A lysine, standing where a proline-bearing loop gave way to a helix, was the landmark of this site on the phospholipase C/D domain-containing protein from Lapidilactobacillus. A 63-residue minibinder met the site with two helices and a long tail rich in aspartate and phenylalanine. Every structure and every effect on binding described here came from computation, not from experiment.

Target sequence: MGSRMMHYVIGRTLAKRYHFSDSFLLGAIAPDVQKNMAVPKDVSHFIERDEHGFGDIKLQRFAQQYQRYWNDEFVQGYYCHLIADEVWLQGPINQQARQWPFGSIERDQYVDQHYQDFHSFNAILRDHFQLTPPTFTYQLDYPIQEIEPRFLPALVQDLVADFKDQQQPLKVLTEKQVFDYLDKSIAAYEQTL

Starting binder: MSPNKRRLEEMARRFAAVLGLEYKDVYEEMAALIKKFSPDVDPDNFEGFDFDNFDFNDFLLPF

This is the structural model for those sequences.
Amino acid sequence: MGSRMMHYVIGRTLAKRYHFSDSFLLGAIAPDVQKNMAVPKDVSHFIERDEHGFGDIKLQRFAQQYQRYWNDEFVQGYYCHLIADEVWLQGPINQQARQWPFGSIERDQYVDQHYQDFHSFNAILRDHFQLTPPTFTYQLDYPIQEIEPRFLPALVQDLVADFKDQQQPLKVLTEKQVFDYLDKSIAAYEQTL
Amino acid sequence: MSPNKRRLEEMARRFAAVLGLEYKDVYEEMAALIKKFSPDVDPDNFEGFDFDNFDFNDFLLPF
């Protein structure tokens, strides 16, 4: 799935374009707090698994569960994050990983190399979009079952730390793949407006 | 106990609870992944392992 920085780029681009608040930006990164909560992605990413254990994101389950809060910008940011992760799962980067069996050495090496490239893209995207580290207020005032609010500050500090990365030569990802992913994710969310 | 070892133990407990697995089996699989990708990290304390740049989900759970 896309990195914290990639989700921040998508969220910030949309927030600037449509005048969304910092609640939208926090929502756009919030599902990745599962890492700080030390739980599987399945809960916060609304993942259901097939008979072979392969996960898929259930956007309609999220939309039905949060229908009461659908106009809230945190919920819209959250929805944007899930759309972007679905775009990633259906995109060429994830499809290339699937050419190898799960748990194979080749798949594990490819996955590890793309995570190394995420560090380089933290620098590339920061510099390309002239981003500054976020300063959010953390006032989630209603229940989001999948998010423990006390961990959101740690997630934001992880994103702030991503701004410190330096570019290295890319191993398996290309700039074209990543920028196409960002554009497709923005367009996919816009189609829901 | 070291902060990193405590972090790994807490993560393994929570993964085991969500997935309906035994804590010990999840812990051992996570420790094996750390050894695989960071072989210089001491398995008694896991100091130097960068939890922020490693996602156990992608190696434990398929997509």
């Amino acid at each position: 799935m896309g990195s914290r920085m990639m989700h921040y780029v998508i969220g910030r681009t949309l927030a600037k374009r449509y005048h969304f608040s910092d609640s939208f930006l926090l929502g756009a990164i919030a599902p990745d707090v599962q890492k700080n909560m030390a739980v599987p992605k399945d809960v916060s990413h609304f993942i259901e698994r097939d008979e072979h254990g392969f996960g898929d994101i259930k956007l309609q389950r999220f939309a039905q569960q949060y229908q009461r809060y659908w106009n809230d910008e945190f919920v819209q940011g959250y929805y944007c994050h899930l759309i972007a992760d679905e775009v990633w799962l259906q995109g060429p980067i994830n499809q290339q990983a699937r050419q190898w069996p799960f748990g194979s050495i080749e798949r594990d090496q490819y996955v590890d190399q793309h995570y190394q490239d995420f560090h380089s893209f933290n620098a590339i995207l920061r510099d390309h979009f002239q981003l500054t580290p976020p300063t959010f207020t953390y006032q989630l005032d209603y229940p989001i079952q999948e998010i423990e609010p006390r961990f959101l500050p740690a997630l934001v500090q992880d994103l702030v730390a991503d701004f410190k990365d330096q570019q290295q030569p890319l191993k398996v990802l290309t700039e074209k793949q990543v920028f196409d992913y960002l554009d497709k994710s923005i367009a996919a969310y816009e189609q829901t407006l | 106990m070291s902060p990193n070892k405590r972090r790994l133990e807490e993560m393994a407990r929570r993964f085991a609870a969500v997935l309906g697995l035994e804590y010990k089996d999840v812990y051992e699989e996570m420790a094996a992944l750390i050894k695989k990708f960071s072989p210089d990290v001491d398995p008694d304390n896991f100091e130097g392992f960068d939890f922020d740049n490693f996602d156990f989900n992608d190696f434990l759970l398929p997509f």

The binder's first helix lay against target A38, V39 and P40, and its second faced target D108 and D112. Its tail passed the landmark lysine, K41, and ended among target M1, I47 and L89. Each mutant was made from the running best, initially the starting binder. Numbered positions always refer to the binder.

## Mutant 1: positions 53 and 59

The substitutions were N to T at position 53 and F to K at position 59, both in the tail. The asparagine had grazed target K35 and H119, and the phenylalanine had rested on target D108 and V111. With this pair, predicted binding came out weaker than for the running best. No reliable pose emerged, so any benefit of lysine beside the target's aspartates went unseen.

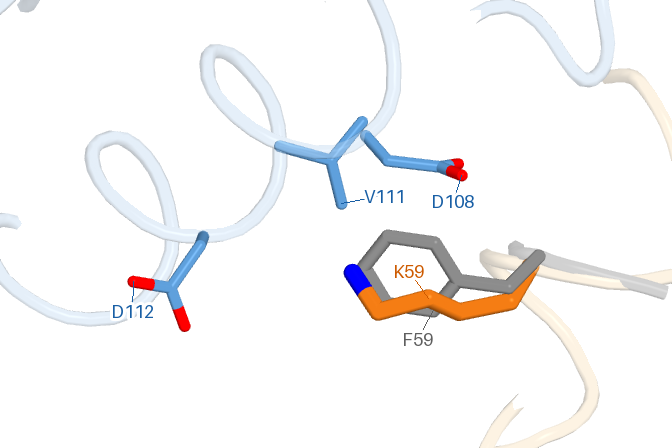
F to K at position 59 near target D108, V111 and D112, with the old side chain gray, the new one orange and target residues blue. In every panel, a dashed line is a polar contact in that particular model; only those that persist from model to model count as bonds in the text.

## Mutant 2: positions 15 and 36

F to Y at position 15, in the first helix, accompanied K to Y at position 36, in the second. The ring had covered target A38, V39 and P40, and the lysine had formed a salt bridge with target D108. Modelled binding suffered, and the binder could not be placed confidently. Removing the charge opposite D108 was a plausible cause.

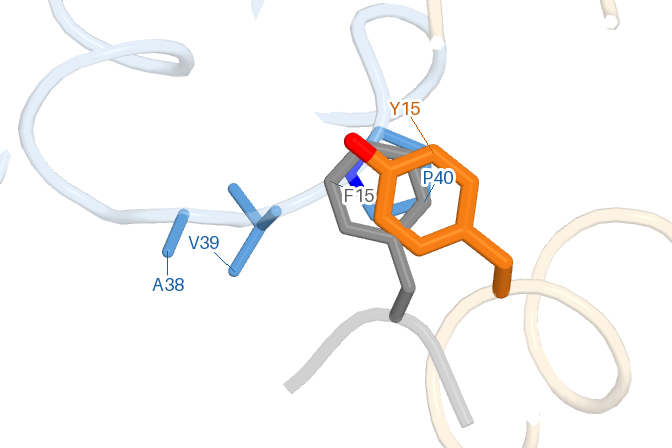
F to Y at position 15, beside target A38, V39 and P40.

## Mutant 3: positions 19 and 55

This mutant combined L to K at position 19 with D to S at position 55. The first-helix leucine had touched target P40, while the tail aspartate had paired with target K41 and leaned on Y115. The result was a large loss of predicted affinity. The pose was unresolved, and giving up either the nonpolar contact or the salt bridge could have contributed.

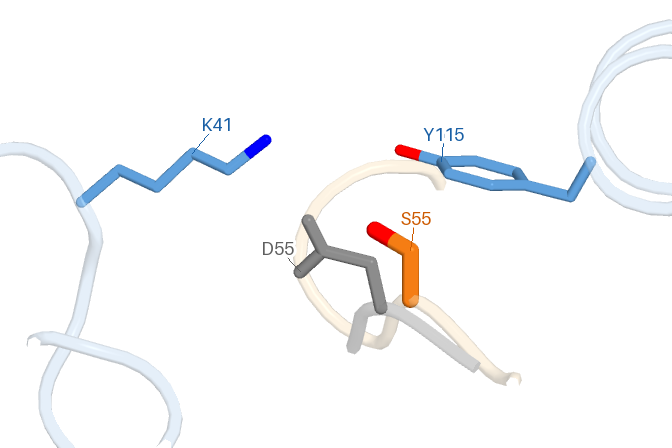
D to S at position 55, laid onto the earlier pose beside target K41 and Y115.

## Mutant 4: positions 37 and 51

Next came F to D at position 37 and F to W at position 51. The first ring, on the second helix, had lain against target D112; the other, in the tail, had brushed target K35. With these substitutions, computed binding came out weaker than for the running best. Neither new residue held a steady contact, and the pose shifted, trading hydrogen bonds to target K35 and the K41 salt bridge for other tail contacts. The acidic target helix may have repelled the new aspartate.

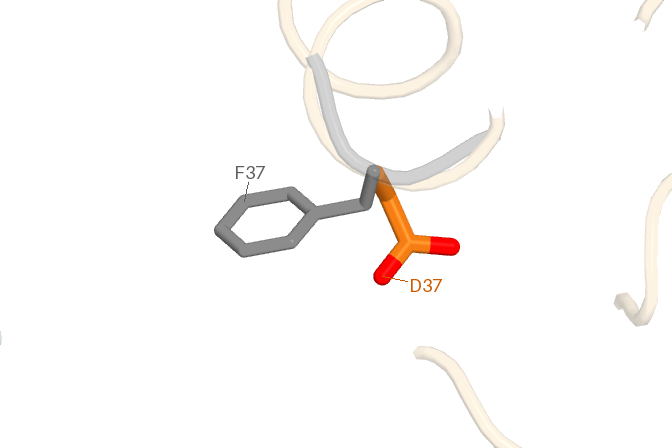
F to D at position 37, with the old binder laid onto the new pose and no target residue near enough to draw.

## Mutant 5: positions 51 and 59

F to L at position 51 and F to M at position 59 replaced the rings beside target K35 and on target D108 and V111, respectively. Predicted binding was essentially unaffected, and the mutant was not kept. Leucine made no lasting contact, while methionine lay across target D108, V111 and D112. Its nonpolar chain probably stood in for the ring, although the tail lost polar contacts with target Q34, K35 and K41.

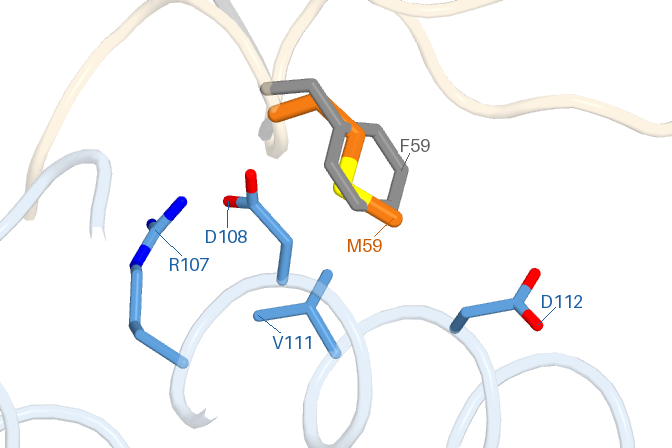
F to M at position 59, with target R107, D108, V111 and D112.

## Mutant 6: positions 37 and 53

F to I at position 37 was paired with N to P at position 53. The ring had met target D112, and the asparagine had skimmed target K35 and H119. The pair brought a steep loss of predicted affinity, with no trustworthy pose. Branched isoleucine may have fitted the helix poorly, or proline may have restricted the tail's backbone.

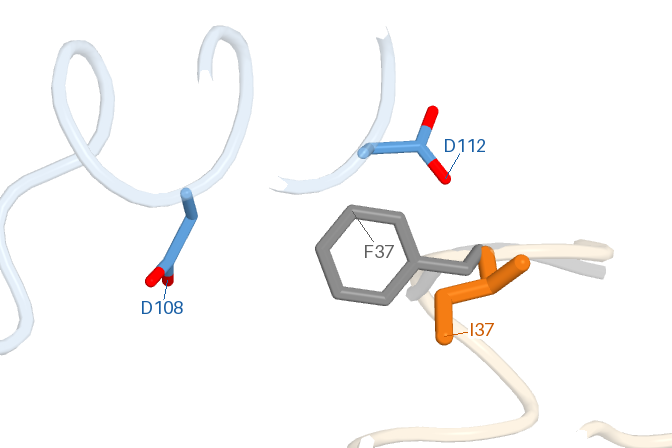
F to I at position 37, laid onto the earlier pose near target D108 and D112.

## Mutant 7: positions 55 and 60

The tail received D to N at position 55 and L to W at position 60. The aspartate had engaged target K41 and Y115, whereas the leucine had scarcely reached target F102. With both changes, modelled binding came out far weaker than for the running best. No dependable pose remained. Asparagine kept the aspartate's shape without its charge, suggesting that charge mattered, but the bulky tryptophan was also a suspect.

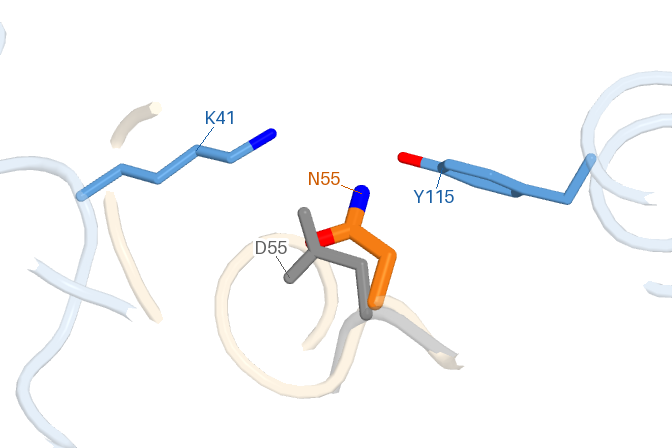
D to N at position 55, laid onto the earlier pose beside target K41 and Y115.

## Mutant 8: positions 60 and 63

L to G at position 60, near target F102, came with F to W at position 63. That terminal ring had nestled among target M1, I47, G55 and L89, its backbone hydrogen-bonded to target R98. Predicted binding suffered, and the pose was uncertain. Tryptophan may have been too large for the pocket, or glycine may have loosened the tail.

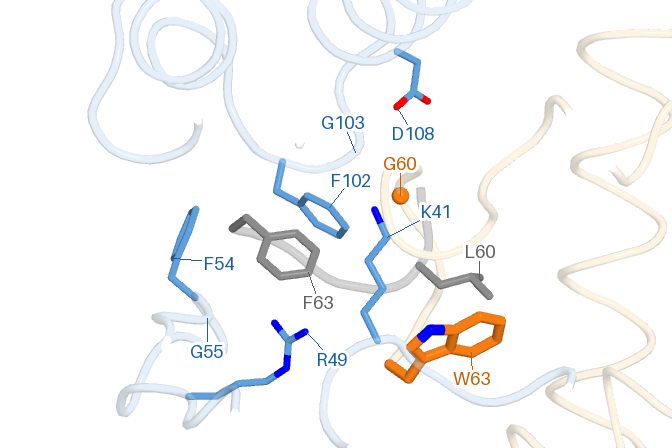
F to W at position 63 and L to G at position 60, laid onto the earlier pose near target R49, F54, G55 and F102.

## Mutant 9: positions 15 and 59

F to V at position 15 and F to R at position 59 changed the rings on target A38 to P40 and on target D108 and V111. This gave a large loss of predicted affinity and no credible placement. Valine was perhaps too short to cover the loop, and arginine a poor replacement for nonpolar packing.

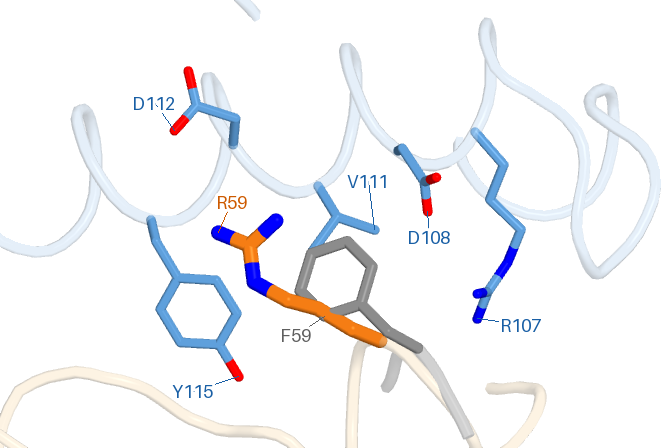
F to R at position 59, with target R107, D108, V111, D112 and Y115.

## Mutant 10: position 60

The only substitution was L to V at position 60, where leucine had just brushed target F102. With valine, computed binding came out weaker than for the running best, and the pose was unresolved. So faint a contact did not explain the result; leucine may have helped shape the tail.

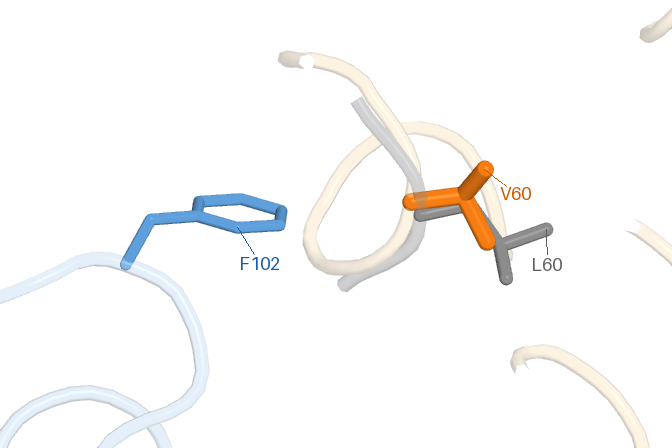
L to V at position 60, beside target F102.

## Mutant 11: positions 57 and 63

N to R at position 57 joined F to W at position 63, the ring in the pocket by target I47. The tail asparagine had rested on target P40 and K41, hydrogen-bonding to Q34 and the K41 backbone. Modelled binding suffered badly, leaving no reliable pose. Either enlarged side chain could have crowded its site.

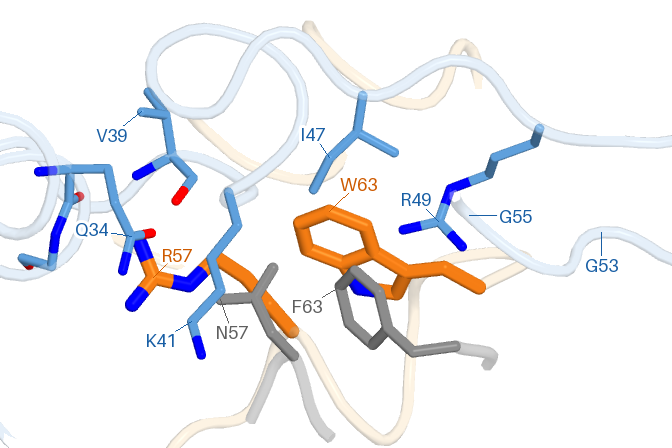
N to R at position 57 and F to W at position 63, laid onto the earlier pose near target Q34, K41, I47 and G55.

## Mutant 12: positions 15 and 57

F to Y at position 15 was combined with N to D at position 57. The old residues had contacted target A38 to P40 and target Q34, P40 and K41, respectively. The pair yielded a gain in predicted affinity and became the running best. Tyrosine preserved the ring's packing, and aspartate kept the P40 and K41 contacts while losing the Q34 hydrogen bond. Negative charge near K41 may have helped, though no new salt bridge appeared and neither substitution was tested alone.

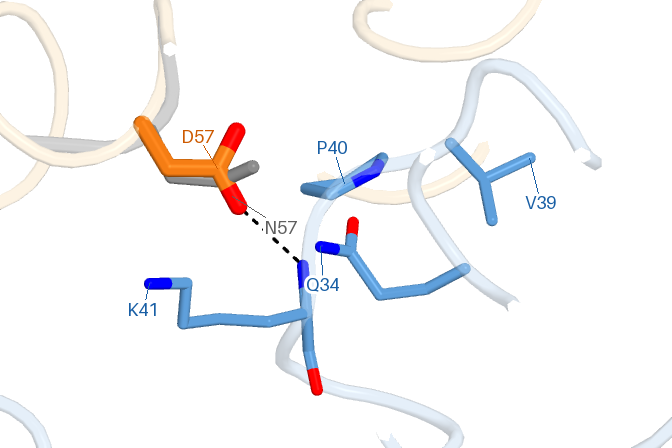
N to D at position 57, with target Q34, V39, P40 and K41.

## Mutant 13: positions 52 and 57

Two tail acids were lengthened, D to E at position 52 and D to E at position 57. The first had hydrogen-bonded through its backbone to target K35; the second had sat on target P40 and K41. With the glutamates, predicted binding came out far weaker than for the running best. Binder E57 gained a salt bridge to target K41, but binder E52 bonded through its backbone to target R4 and approached the like-charged D158. The tail's tip lost contacts with target M1, I47 and G55, a disturbance that probably outweighed the new bridge.

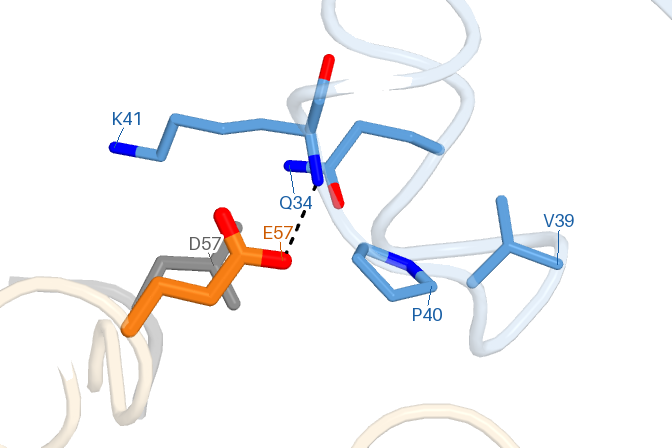
D to E at position 57, with target Q34, V39, P40 and K41.

## Mutant 14: positions 29 and 36

The second helix received E to K at position 29, which had no steady target partner, and K to R at position 36, which had paired with target D108. Computed binding improved, and both were carried forward. Arginine retained the salt bridge, while the new lysine made no lasting contact. The contacts offered no explanation, but a more positive helix plausibly suited the acidic surface opposite.

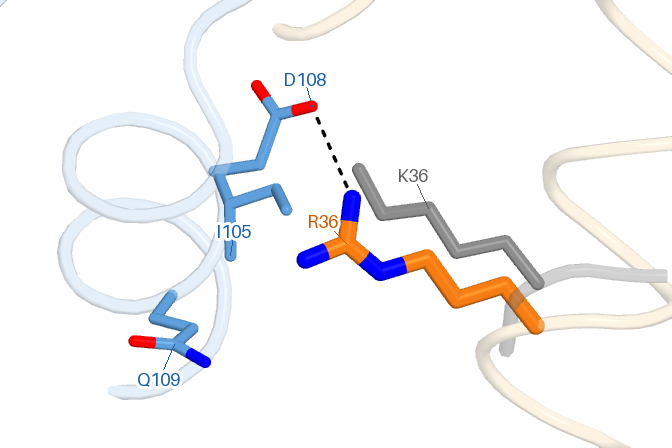
K to R at position 36, with target I105, D108 and Q109.

## Mutant 15: position 11

M to F at position 11 altered a first-helix residue that had touched target A38. It produced a gain in predicted affinity and a new running best. The ring reached target K35 as well as A38, probably giving broader nonpolar packing. Elsewhere, binder F37 gained contact with target D108, and binder D52 with target R4 and D158.

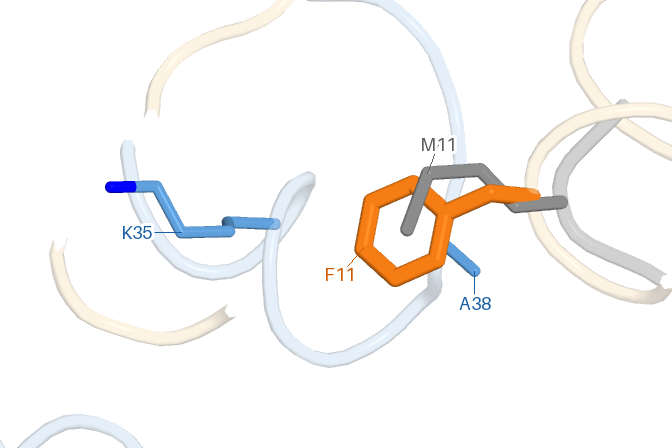
M to F at position 11, beside target K35 and A38.

## Mutant 16: position 15

Y to E at position 15 exchanged the ring on target A38, V39 and P40 for an acid. Modelled binding suffered severely, and no convincing pose was found. A carboxylate was presumably a poor match for three nonpolar residues.

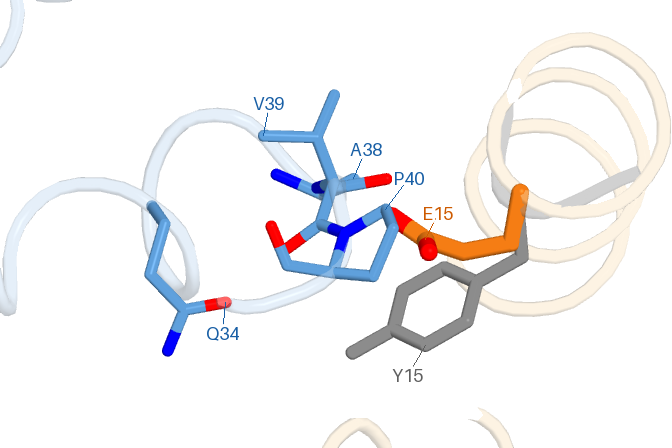
Y to E at position 15, laid onto the earlier pose near target Q34, A38, V39 and P40.

## Mutant 17: positions 7 and 58

R to Y at position 7 accompanied D to E at position 58. The first-helix arginine had hydrogen-bonded to the backbone of target K35 and N36; the tail aspartate had bonded to target Y115 and, through its backbone, R107. With this pair, predicted binding came out far weaker than for the running best. Tyrosine kept only the K35 bond, and glutamate reached target M1 and bridged to K41 but lost the Y115 hydrogen bond. Binder Y15 also slipped off target A38 and V39, so the new salt bridge apparently did not repay the lost fit.

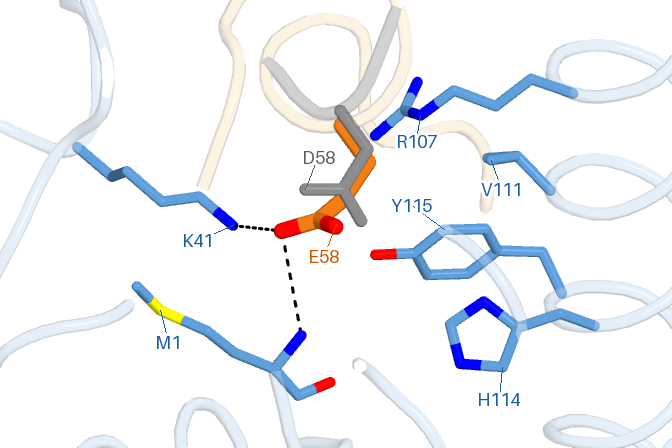
D to E at position 58, with target M1, K41, R107 and Y115.

## Mutant 18: positions 15 and 61

Y to F at position 15 came with L to A at position 61. The tyrosine had covered target A38 to P40, and the tail leucine had leaned on target R49. The outcome was near parity in predicted affinity, and the running best stayed. Phenylalanine held V39 and P40, alanine only grazed the target, and binder K29 took over the bridge to target D108 from binder R36. Neither the hydroxyl nor the leucine seemed essential.

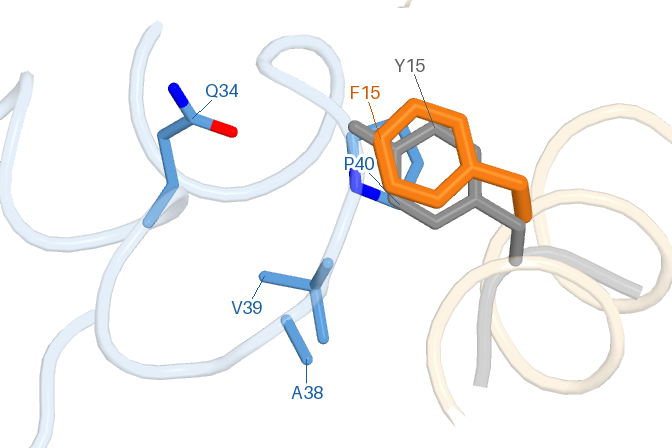
Y to F at position 15, with target Q34, A38, V39 and P40.

## What the predictions favored

Mutant 15 was the overall best, predicted to bind far better than the start. It carried M to F at position 11, F to Y at position 15, E to K at position 29, K to R at position 36 and N to D at position 57.

Final binder: MSPNKRRLEEFARRYAAVLGLEYKDVYEKMAALIKRFSPDVDPDNFEGFDFDNFDFDDFLLPF

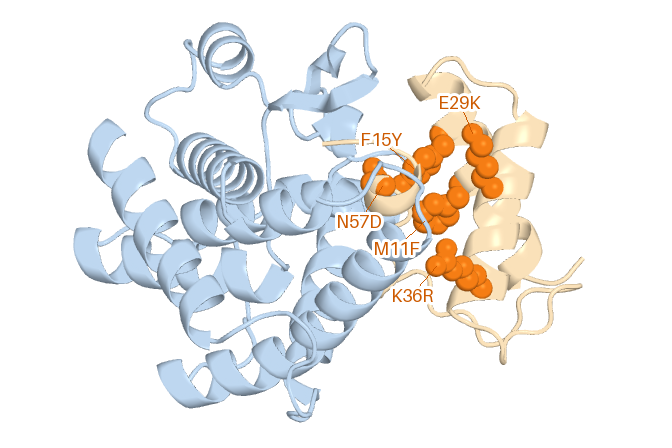
The whole final complex, with the target pale blue, the binder pale orange and side chains that differ from the start as orange spheres.

Against the target stretch from K35 to P40, the predictions favored aromatic packing: phenylalanine at position 11, and tyrosine or phenylalanine rather than an acid at position 15. Opposite target D108 and D112, the better designs had positive charge at positions 29 and 36, phenylalanine at 37, and phenylalanine or methionine at 59.

In the tail, they had aspartates at positions 55, 57 and 58 around target K41 and Y115, leucine at 60, and proline and phenylalanine at 62 and 63 against the target's strands. Since most substitutions came in pairs, most of these preferences remained inferences. The predictions argued against lengthening the tail's acids, even for a new salt bridge, and against a neutral residue at position 55, positive charge at 57 or 59, or a larger terminal ring.